# Tuning an antibody against a stress-response A/B barrel protein

The target was a bacterial stress-response A/B barrel domain-containing protein, possibly just one domain of it. The binder, an antibody Fv, was modelled on a largely helical site that mixes acidic and hydrophobic side chains.

Target sequence: MFIHSVYFWLKPALSAQDHQTFLEGIASLTEIETVAHGYWGKPAATDRPIIEKGYSYGLVLVFKDQEAHDAYQVDPVHDLFRERCSPFWNRVTIFDTVQEA

Starting Fv: VH: QVQLVQSGAEVKKPGASVKVSCKGSGYTSPKFFIHWVRQAPGQRLEWIGEIYVKYGLSKYNQKFKGRVTLTVDISASTAYMELSSLRSEDTAVYYCARGDPESKGQYPIGIWGQGTLVTVSS VL: DVVMTQSPLSLPVTPGEPASISCRSSQSVLTYSGVTRLNWYLQKPGQSPQLLIYGASNRASGVPDRFSGSGSGTDFTLKISRVEAEDVGVYYCMQSIQSPYTFGQGTKVEIK

Co-folded model of the target and the binder:
């Protein structure tokens, strides 16, 4: 399993329309053929000091293997998401994890 | 068996707008792109932009940004391209074309409409 | 923009003989996952473009096997092993690695 975890810090003054466009963009990514499972949402209501809660939305995509992840990264839907939605965030942090045996 | 049928030829004056329609089929599974491409007389093909039908997400050739709007009506199985502030240089045949997900990680533009001639003259 | 340059721009052919068209891109059209974002189209006289080859070397459905594509990085070739009268028209290469997607100048293939 290849687990692709992405955390977005959105610009604070996005219009309601731009915010909705970002959410539709996220939904489109979870539907790319090589994505086995996709989950996204806001930071959970947890309050331990070590917990990162500064992001606006998290996205977790599960792939069968790295080949499936690499196909996702070059999918035209992914290209469209980056071009259309990259102006909406200040920061993105990515964690890529390979499942241990 | 998928076909794209475009609206008829248009004659416009400089400064006007044109809206070209592109009626297709298969919108019940709307995970595909509609691209718009134009060809001025004697010139190469020029990509205008694309729209991902399911979510209406679009991107444009920067050359046309601010003048072009791509939209889709899923219930009517129809894509639209509206081009504003027309100039004589916009005289061209405008094509819609469909990029299907049959290629993993690729959506090759494979099915083209018949083209719509837009003539801009004073 | 990625500039696509075709040669020759005009290609008179004799039916039954081979033909070859070159396409060069101003930068690599290869993704890091190994997918080549290069397509070939034929526009027959008075018709819309039709897809021949995608991903540099994959024939589209219904395209005769006399058409083949090859190349890598920035240098690509479309070959017709035995030209037929129905193959006349303008051939275009196109890149889709980077917005805006761009086409070559076209190569007009005609019977001499």
């Amino acid at each position: 399993m290849f687990i692709h975890s992405v955390y977005f810090w959105l610009k604070p003054a996005l219009s309601a329309q731009d915010h909705q466009t970002f959410l539709e963009g996220i939904a489109s990514l979870t539907e790319i053929e090589t994505v086995a499972h996709g989950y996204w949402g806001k930071p959970a209501a947890t309050d331990r000091p070590i917990i990162e809660k500064g992001y606006s939305y998290g996205l977790v995509l599960v792939f069968k293997d790295q080949e499936a992840h690499d196909a996702y990264q070059v999918d035209p839907v992914h290209d469209l998401f980056r071009e259309r939605c990259s102006p909406f965030w200040n920061r993105v942090t990515i964690f890529d994890t390979v499942q241990e045996a | 068996q998928v076909q794209l049928v475009q609206s008829g030829a248009e004659v416009k004056k400089p400064g006007a707008s044109v809206k070209v329609s592109c009626k297709g089929s298969g919108y019940t599974s709307p995970k595909f792109f509609i691209h718009w491409v134009r060809q001025a007389p004697g010139q190469r093909l020029e990509w205008i932009g694309e729209i991902y039908v399911k979510y209406g997400l679009s991107k444009y050739n920067q050359k046309f940004k601010g003048r072009v709007t791509l939209t889709v009506d899923i219930s009517a199985s129809t894509a639209y391209m509206e081009l504003s502030s027309l100039r004589s240089e916009d005289t061209a045949v405008y094509y819609c074309a469909r990029g299907d997900p049959e290629s993993k990680g690729q959506y090759p533009i494979g099915i083209w409409g018949q083209g719509t001639l837009v003539t801009v003259s004073s | 923009d990625v500039v696509m340059t075709q040669s020759p721009l005009s290609l008179p052919v004799t039916p039954g003989e081979p033909a070859s068209i070159s396409c060069r891109s101003s930068q690599s059209v290869l993704t890091y996952s190994g997918v080549t974002r290069l397509n070939w189209y034929l526009q027959k006289p008075g018709q819309s473009p039709q897809l021949l080859i995608y991903g540099a070397s994959n024939r589209a459905s219904g395209v005769p096997d006399r058409f083949s594509g090859s190349g890598s990085g920035t240098d690509f070739t479309l070959k017709i092993s035995r030209v037929e009268a129905e193959d006349v028209g303008v051939y275009y290469c196109m890149q889709s690695i980077q917005s805006p997607y761009t086409f070559g100048q076209g190569t007009k293939v005609e019977i001499k």

All structures and outcomes came from computation, not experiment. Residues are numbered sequentially along each chain, rather than by an antibody scheme.

At the outset, the heavy chain met the target around Glu31 and across a hydrophobic patch of Pro76, Val77 and Leu80. Light-chain CDR-L1 lay against target Asp70, Gln73, Val74 and Asp79. Each mutant was built on the current lead, the best design so far, and compared with it.

## 1. Heavy-chain Tyr52Ala and light-chain Tyr32Phe

Once heavy-chain Tyr52Ala and light-chain Tyr32Phe were made, the predicted interaction was severely undermined. The first tyrosine had rested on target Val77, the second on Asp70 and Gln73. The mutant could not be placed reliably, and the two effects could not be separated.

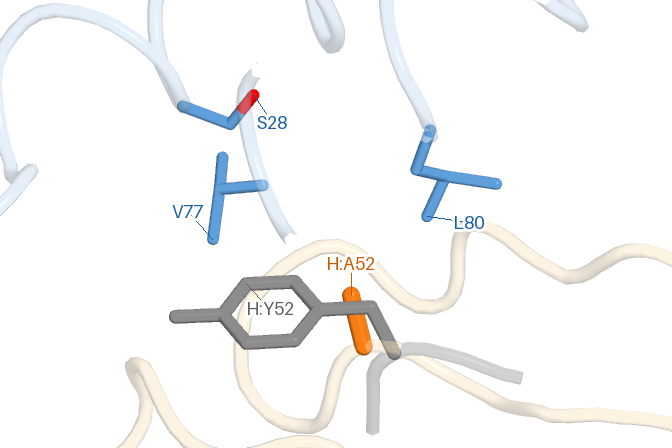
Heavy-chain Tyr52Ala beside target Ser28, Val77 and Leu80, with the old side chain gray, the new one orange and target residues blue. Each close-up shows one of several predicted models, with close polar atoms joined by dashes; the text goes by what most predictions agree on, which may be fewer bonds.

## 2. Heavy-chain Lys54Phe

Heavy-chain Lys54Phe fell far short of the current lead in predicted binding. This CDR-H2 lysine had formed a salt bridge with target Glu31. Phenylalanine cannot pair with a carboxylate that way, a likely explanation, though there was no dependable model of the mutant complex.

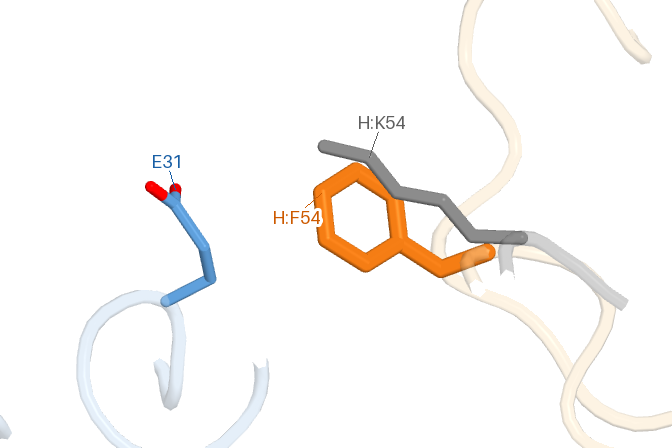
Heavy-chain Lys54Phe beside target Glu31.

## 3. Heavy-chain Tyr52Val

Heavy-chain Tyr52Val appeared to impair modelled binding greatly. The tyrosine had touched target Val77, whereas the valine mutant's placement was uncertain. A small hydrophobic side chain was apparently no substitute for the ring.

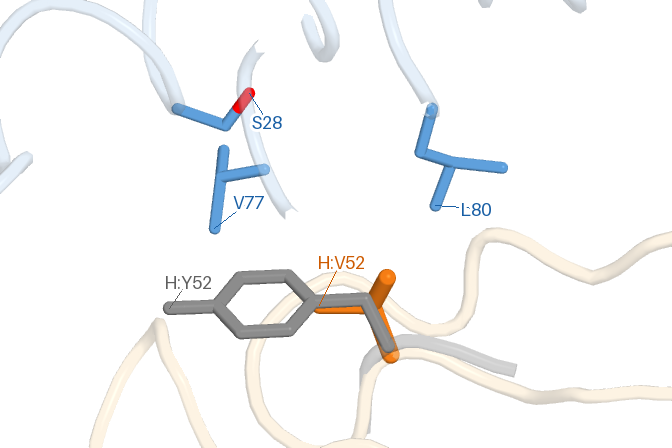
Heavy-chain Tyr52Val near target Ser28, Val77 and Leu80.

## 4. Light-chain Ser33Val

Given light-chain Ser33Val, binding was expected to improve, and this mutant became the current lead. Both side chains lay against target Asp70, but valine probably offered more packing surface.

Elsewhere, hydrogen bonds formed from the heavy-chain Ser58 backbone to target Arg84, heavy-chain Tyr107 to target Glu33, and light-chain Tyr32 to target Gln73. Heavy-chain Tyr55 and Leu57 lost contact with target Ala27 and Leu80, respectively, suggesting that the whole Fv had resettled.

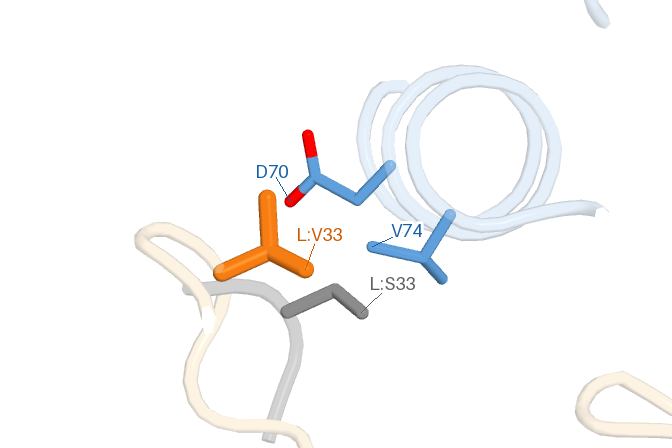
Light-chain Ser33Val beside target Asp70 and Val74.

## 5. Heavy-chain Ser58Thr

With heavy-chain Ser58Thr in place, the predicted interaction was essentially preserved, and serine stayed. Both residues bonded to target Arg84 through the backbone, which may be why the extra methyl group mattered little.

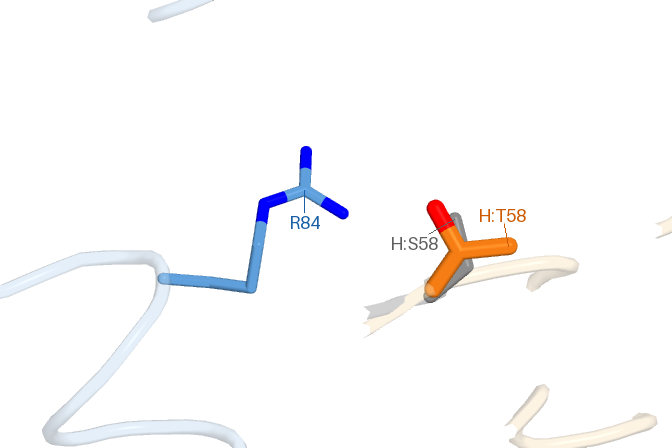
Heavy-chain Ser58Thr beside target Arg84.

## 6. Light-chain Ser99Lys

Light-chain Ser99Lys roughly matched the current lead in computed binding and was not kept. In CDR-L3, a hydrogen bond to target Glu83 became a salt bridge. However, heavy-chain Lys59 lost its own bridge to that glutamate and its contact with target Leu80, while the like charges of heavy-chain Glu50 and target Glu83 came close. The gain and losses seemed to cancel.

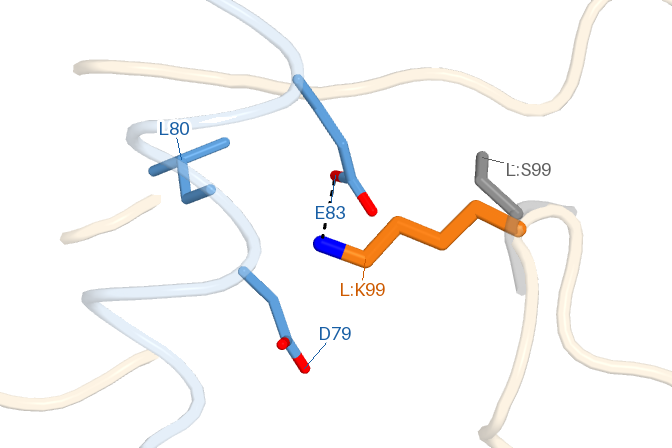
Light-chain Ser99Lys near target Asp79, Leu80 and Glu83.

## 7. Heavy-chain Ser58Gln

Heavy-chain Ser58Gln appeared to have little effect on predicted binding, so the lead stood. The backbone bond to target Arg84 survived again, consistent with a minor role for this side chain.

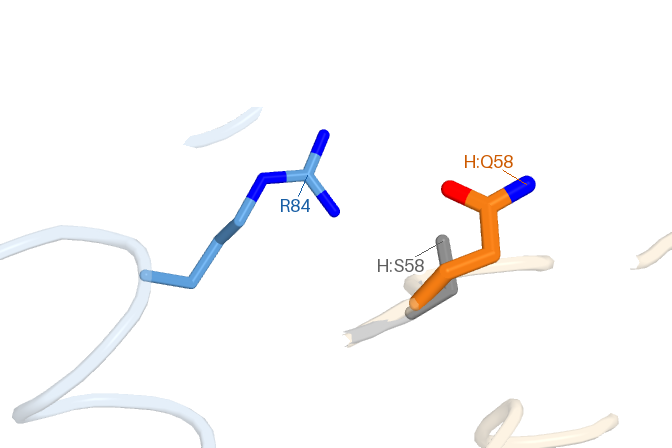
Heavy-chain Ser58Gln beside target Arg84.

## 8. Heavy-chain Phe33Met

Given heavy-chain Phe33Met, expected binding was about the same, and phenylalanine stayed. At this CDR-H1 position, methionine covered target Pro76, Val77 and Leu80 just as the ring had. The patch seemed to accept a nonaromatic hydrophobic partner.

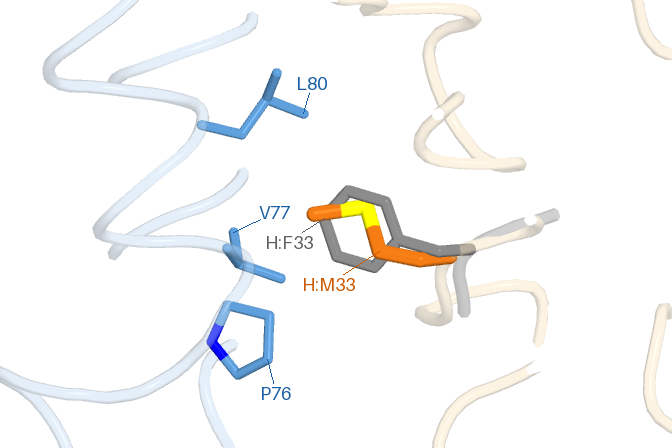
Heavy-chain Phe33Met beside target Pro76, Val77 and Leu80.

## 9. Heavy-chain Ser58Thr and Gln106Glu

Once heavy-chain Ser58Thr and Gln106Glu were combined, the predicted interaction weakened. Thr58 lost the backbone bond and only grazed target Leu80 and Arg84, while Glu106 gave up glutamine's faint contact with target Pro76. The hydrogen bonds to target Glu33 and Gln73 also disappeared, despite some new packing elsewhere.

Because Ser58Thr alone had been neutral, suspicion fell on Gln106Glu or the combination. An added negative charge may have suited this acidic surface poorly.

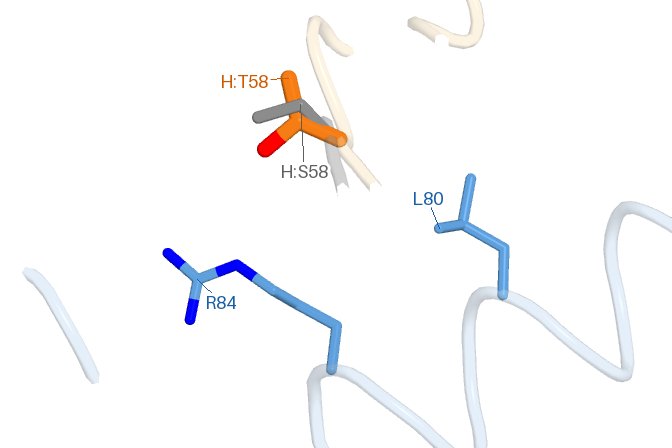
Heavy-chain Ser58Thr near target Leu80 and Arg84.

## 10. Heavy-chain Lys31Ile

Heavy-chain Lys31Ile underperformed the current lead in predicted binding. The lysine had lain against target Glu31, which isoleucine scarcely reached. Both length and positive charge may have helped, even without a salt bridge.

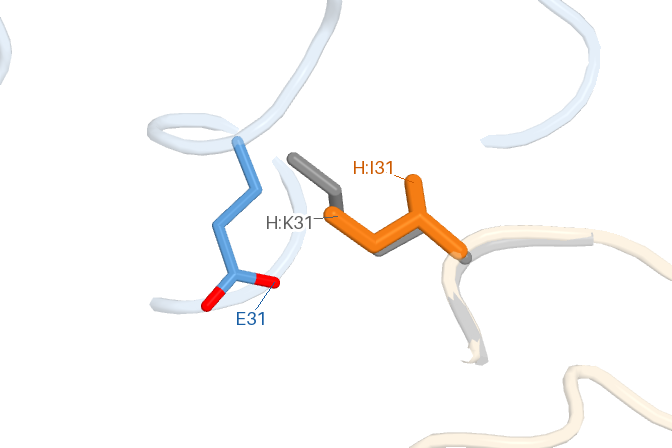
Heavy-chain Lys31Ile beside target Glu31.

## 11. Heavy-chain Tyr55Arg

Heavy-chain Tyr55Arg appeared to improve modelled binding and was carried forward. Tyrosine had contacted target Glu24, Ser28 and Glu31, with a hydrogen bond to the last. Arginine made salt bridges to both glutamates, and heavy-chain Tyr52 gained a hydrogen bond to target Glu31. The long, positive side chain seemed well suited to lying between two acids.

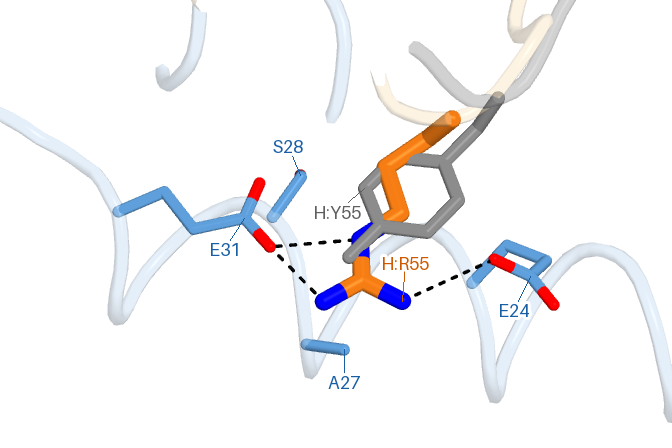
Heavy-chain Tyr55Arg among target Glu24, Ala27, Ser28 and Glu31.

## 12. Light-chain Val33Gly

Given light-chain Val33Gly, binding was expected to drop sharply. Valine by now touched both Asp70 and Val74 of the target, whereas glycine held no lasting contact. Lost packing, and perhaps a looser loop, apparently outweighed a new contact between heavy-chain Arg55 and target Ala27.

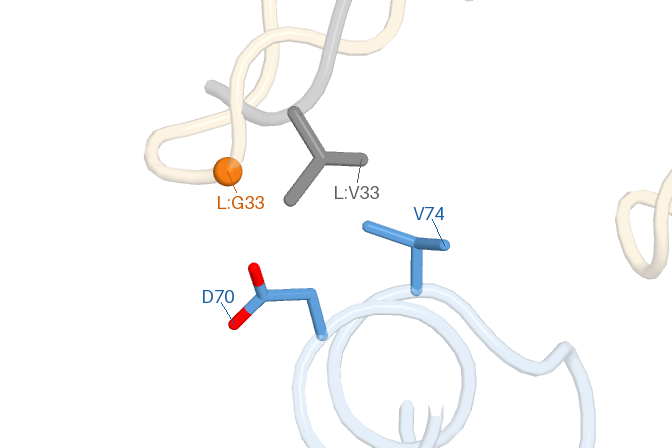
Light-chain Val33Gly near target Asp70 and Val74.

## 13. Light-chain Thr31Leu

Once light-chain Thr31Leu was made, the computed interaction was undermined. Leucine kept threonine's contact with target Val74, and light-chain Val35 joined it there. But light-chain Val33 came away from target Asp70 and Val74, suggesting that the bulkier residue displaced a useful neighbour.

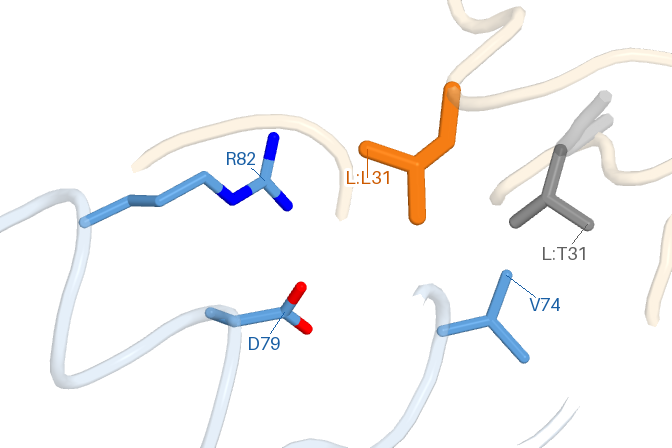
Light-chain Thr31Leu near target Val74, Asp79 and Arg82.

## 14. Heavy-chain Phe33Leu and Glu102Arg

Heavy-chain Phe33Leu with Glu102Arg outperformed the current lead in predicted binding, and both changes were kept. Leucine retained target Pro76 and Val77 but let go of Leu80. Heavy-chain Arg55 gained packing against target Ala27, as did light-chain Arg37 against target Val74.

Neither residue at CDR-H3 position 102 touched the target consistently, although the charge reversal might have helped at a distance. The contacts did not clearly explain the gain, and neither change could be credited alone.

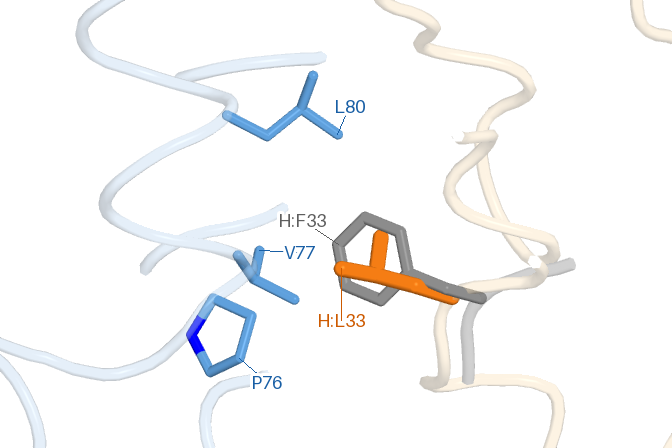
Heavy-chain Phe33Leu beside target Pro76, Val77 and Leu80.

## 15. Heavy-chain Leu57Asp

Heavy-chain Leu57Asp appeared to damage predicted binding badly. Leucine had rested against target Glu24 and Leu80. Aspartate kept the latter and gained a salt bridge to target Arg84, but heavy-chain Leu33 and Arg55 lost their packing against target Val77 and Glu24, respectively. A carboxylate between a hydrophobic residue and another acid probably cost more than the bridge returned.

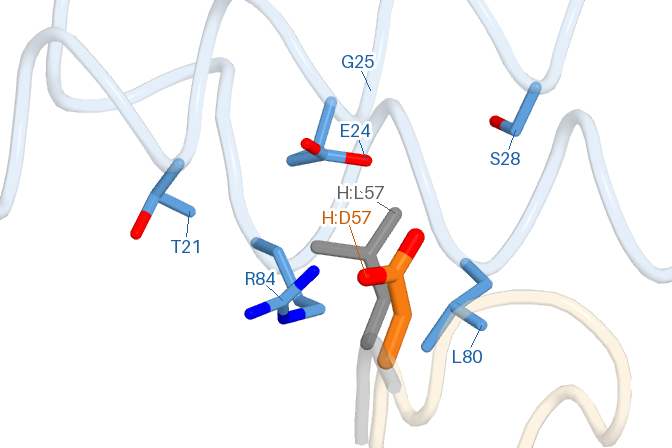
Heavy-chain Leu57Asp among target residues including Glu24, Leu80 and Arg84.

## 16. Heavy-chain Tyr52Asn

Given heavy-chain Tyr52Asn, expected binding was greatly diminished. The tyrosine had lain against target Ser28 and Val77 while hydrogen-bonding to Glu31. Asparagine only brushed target Ser28, Val77 and Leu80. Like valine earlier, it was probably too short to fill the space.

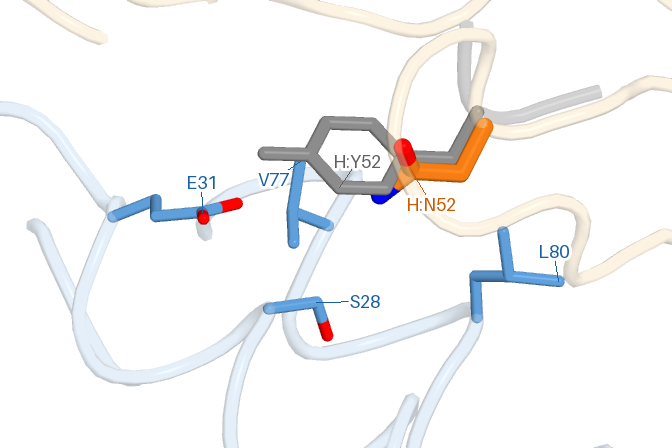
Heavy-chain Tyr52Asn near target Ser28, Glu31, Val77 and Leu80.

## 17. Heavy-chain Gln106Ile and light-chain Tyr32Lys

With heavy-chain Gln106Ile and light-chain Tyr32Lys in place, the predicted interaction weakened. Isoleucine skimmed target Pro76 much as glutamine had, while lysine lost the tyrosine's packing and hydrogen bond with target Gln73. That pointed to the light-chain change, although it was not tested alone.

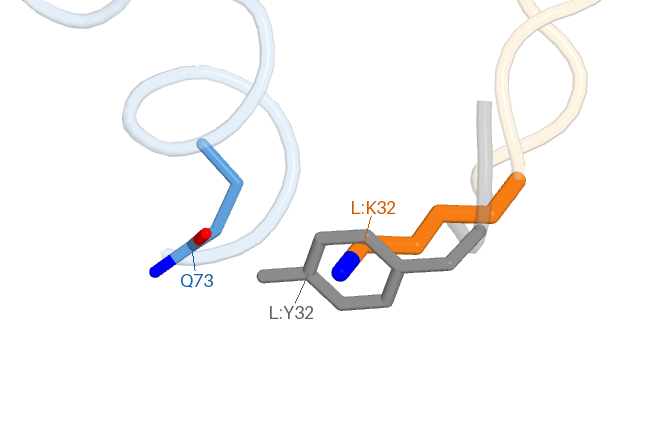
Light-chain Tyr32Lys near target Gln73.

## The final design and what the target wants

The best design was mutant 14, carrying light-chain Ser33Val and heavy-chain Phe33Leu, Tyr55Arg and Glu102Arg. Its predicted binding was far better than that of the starting Fv, and its interface was modelled with confidence.

Final Fv: VH: QVQLVQSGAEVKKPGASVKVSCKGSGYTSPKFLIHWVRQAPGQRLEWIGEIYVKRGLSKYNQKFKGRVTLTVDISASTAYMELSSLRSEDTAVYYCARGDPRSKGQYPIGIWGQGTLVTVSS VL: DVVMTQSPLSLPVTPGEPASISCRSSQSVLTYVGVTRLNWYLQKPGQSPQLLIYGASNRASGVPDRFSGSGSGTDFTLKISRVEAEDVGVYYCMQSIQSPYTFGQGTKVEIK

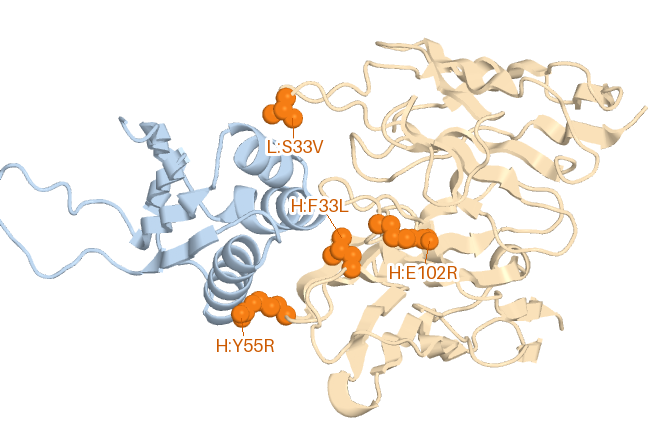
The final complex, with the target pale blue, the binder pale orange and side chains that differ from the start as orange spheres.

The predictions favored long, positive side chains facing the target's acids: heavy-chain Lys31 and Lys54 at Glu31, and Arg55 between Glu24 and Glu31. Heavy-chain Lys59 and Lys104, never varied, bridged to target Glu83 and Glu33 in the final model.

Over target Pro76, Val77 and Leu80, they favored a heavy chain with tyrosine at 52, leucine at 57 and a hydrophobic residue at 33. Against target Asp70, Gln73 and Val74, they favored a light chain with compact Thr31, aromatic Tyr32 and branched Val33, with its Arg37 paired to target Asp79.

They argued against shrinking heavy-chain Tyr52, stripping or crowding light-chain Val33, and making the lysines near target Glu31 hydrophobic. A new salt bridge brought no predicted benefit when it displaced an existing one or put an acid in place of heavy-chain Leu57.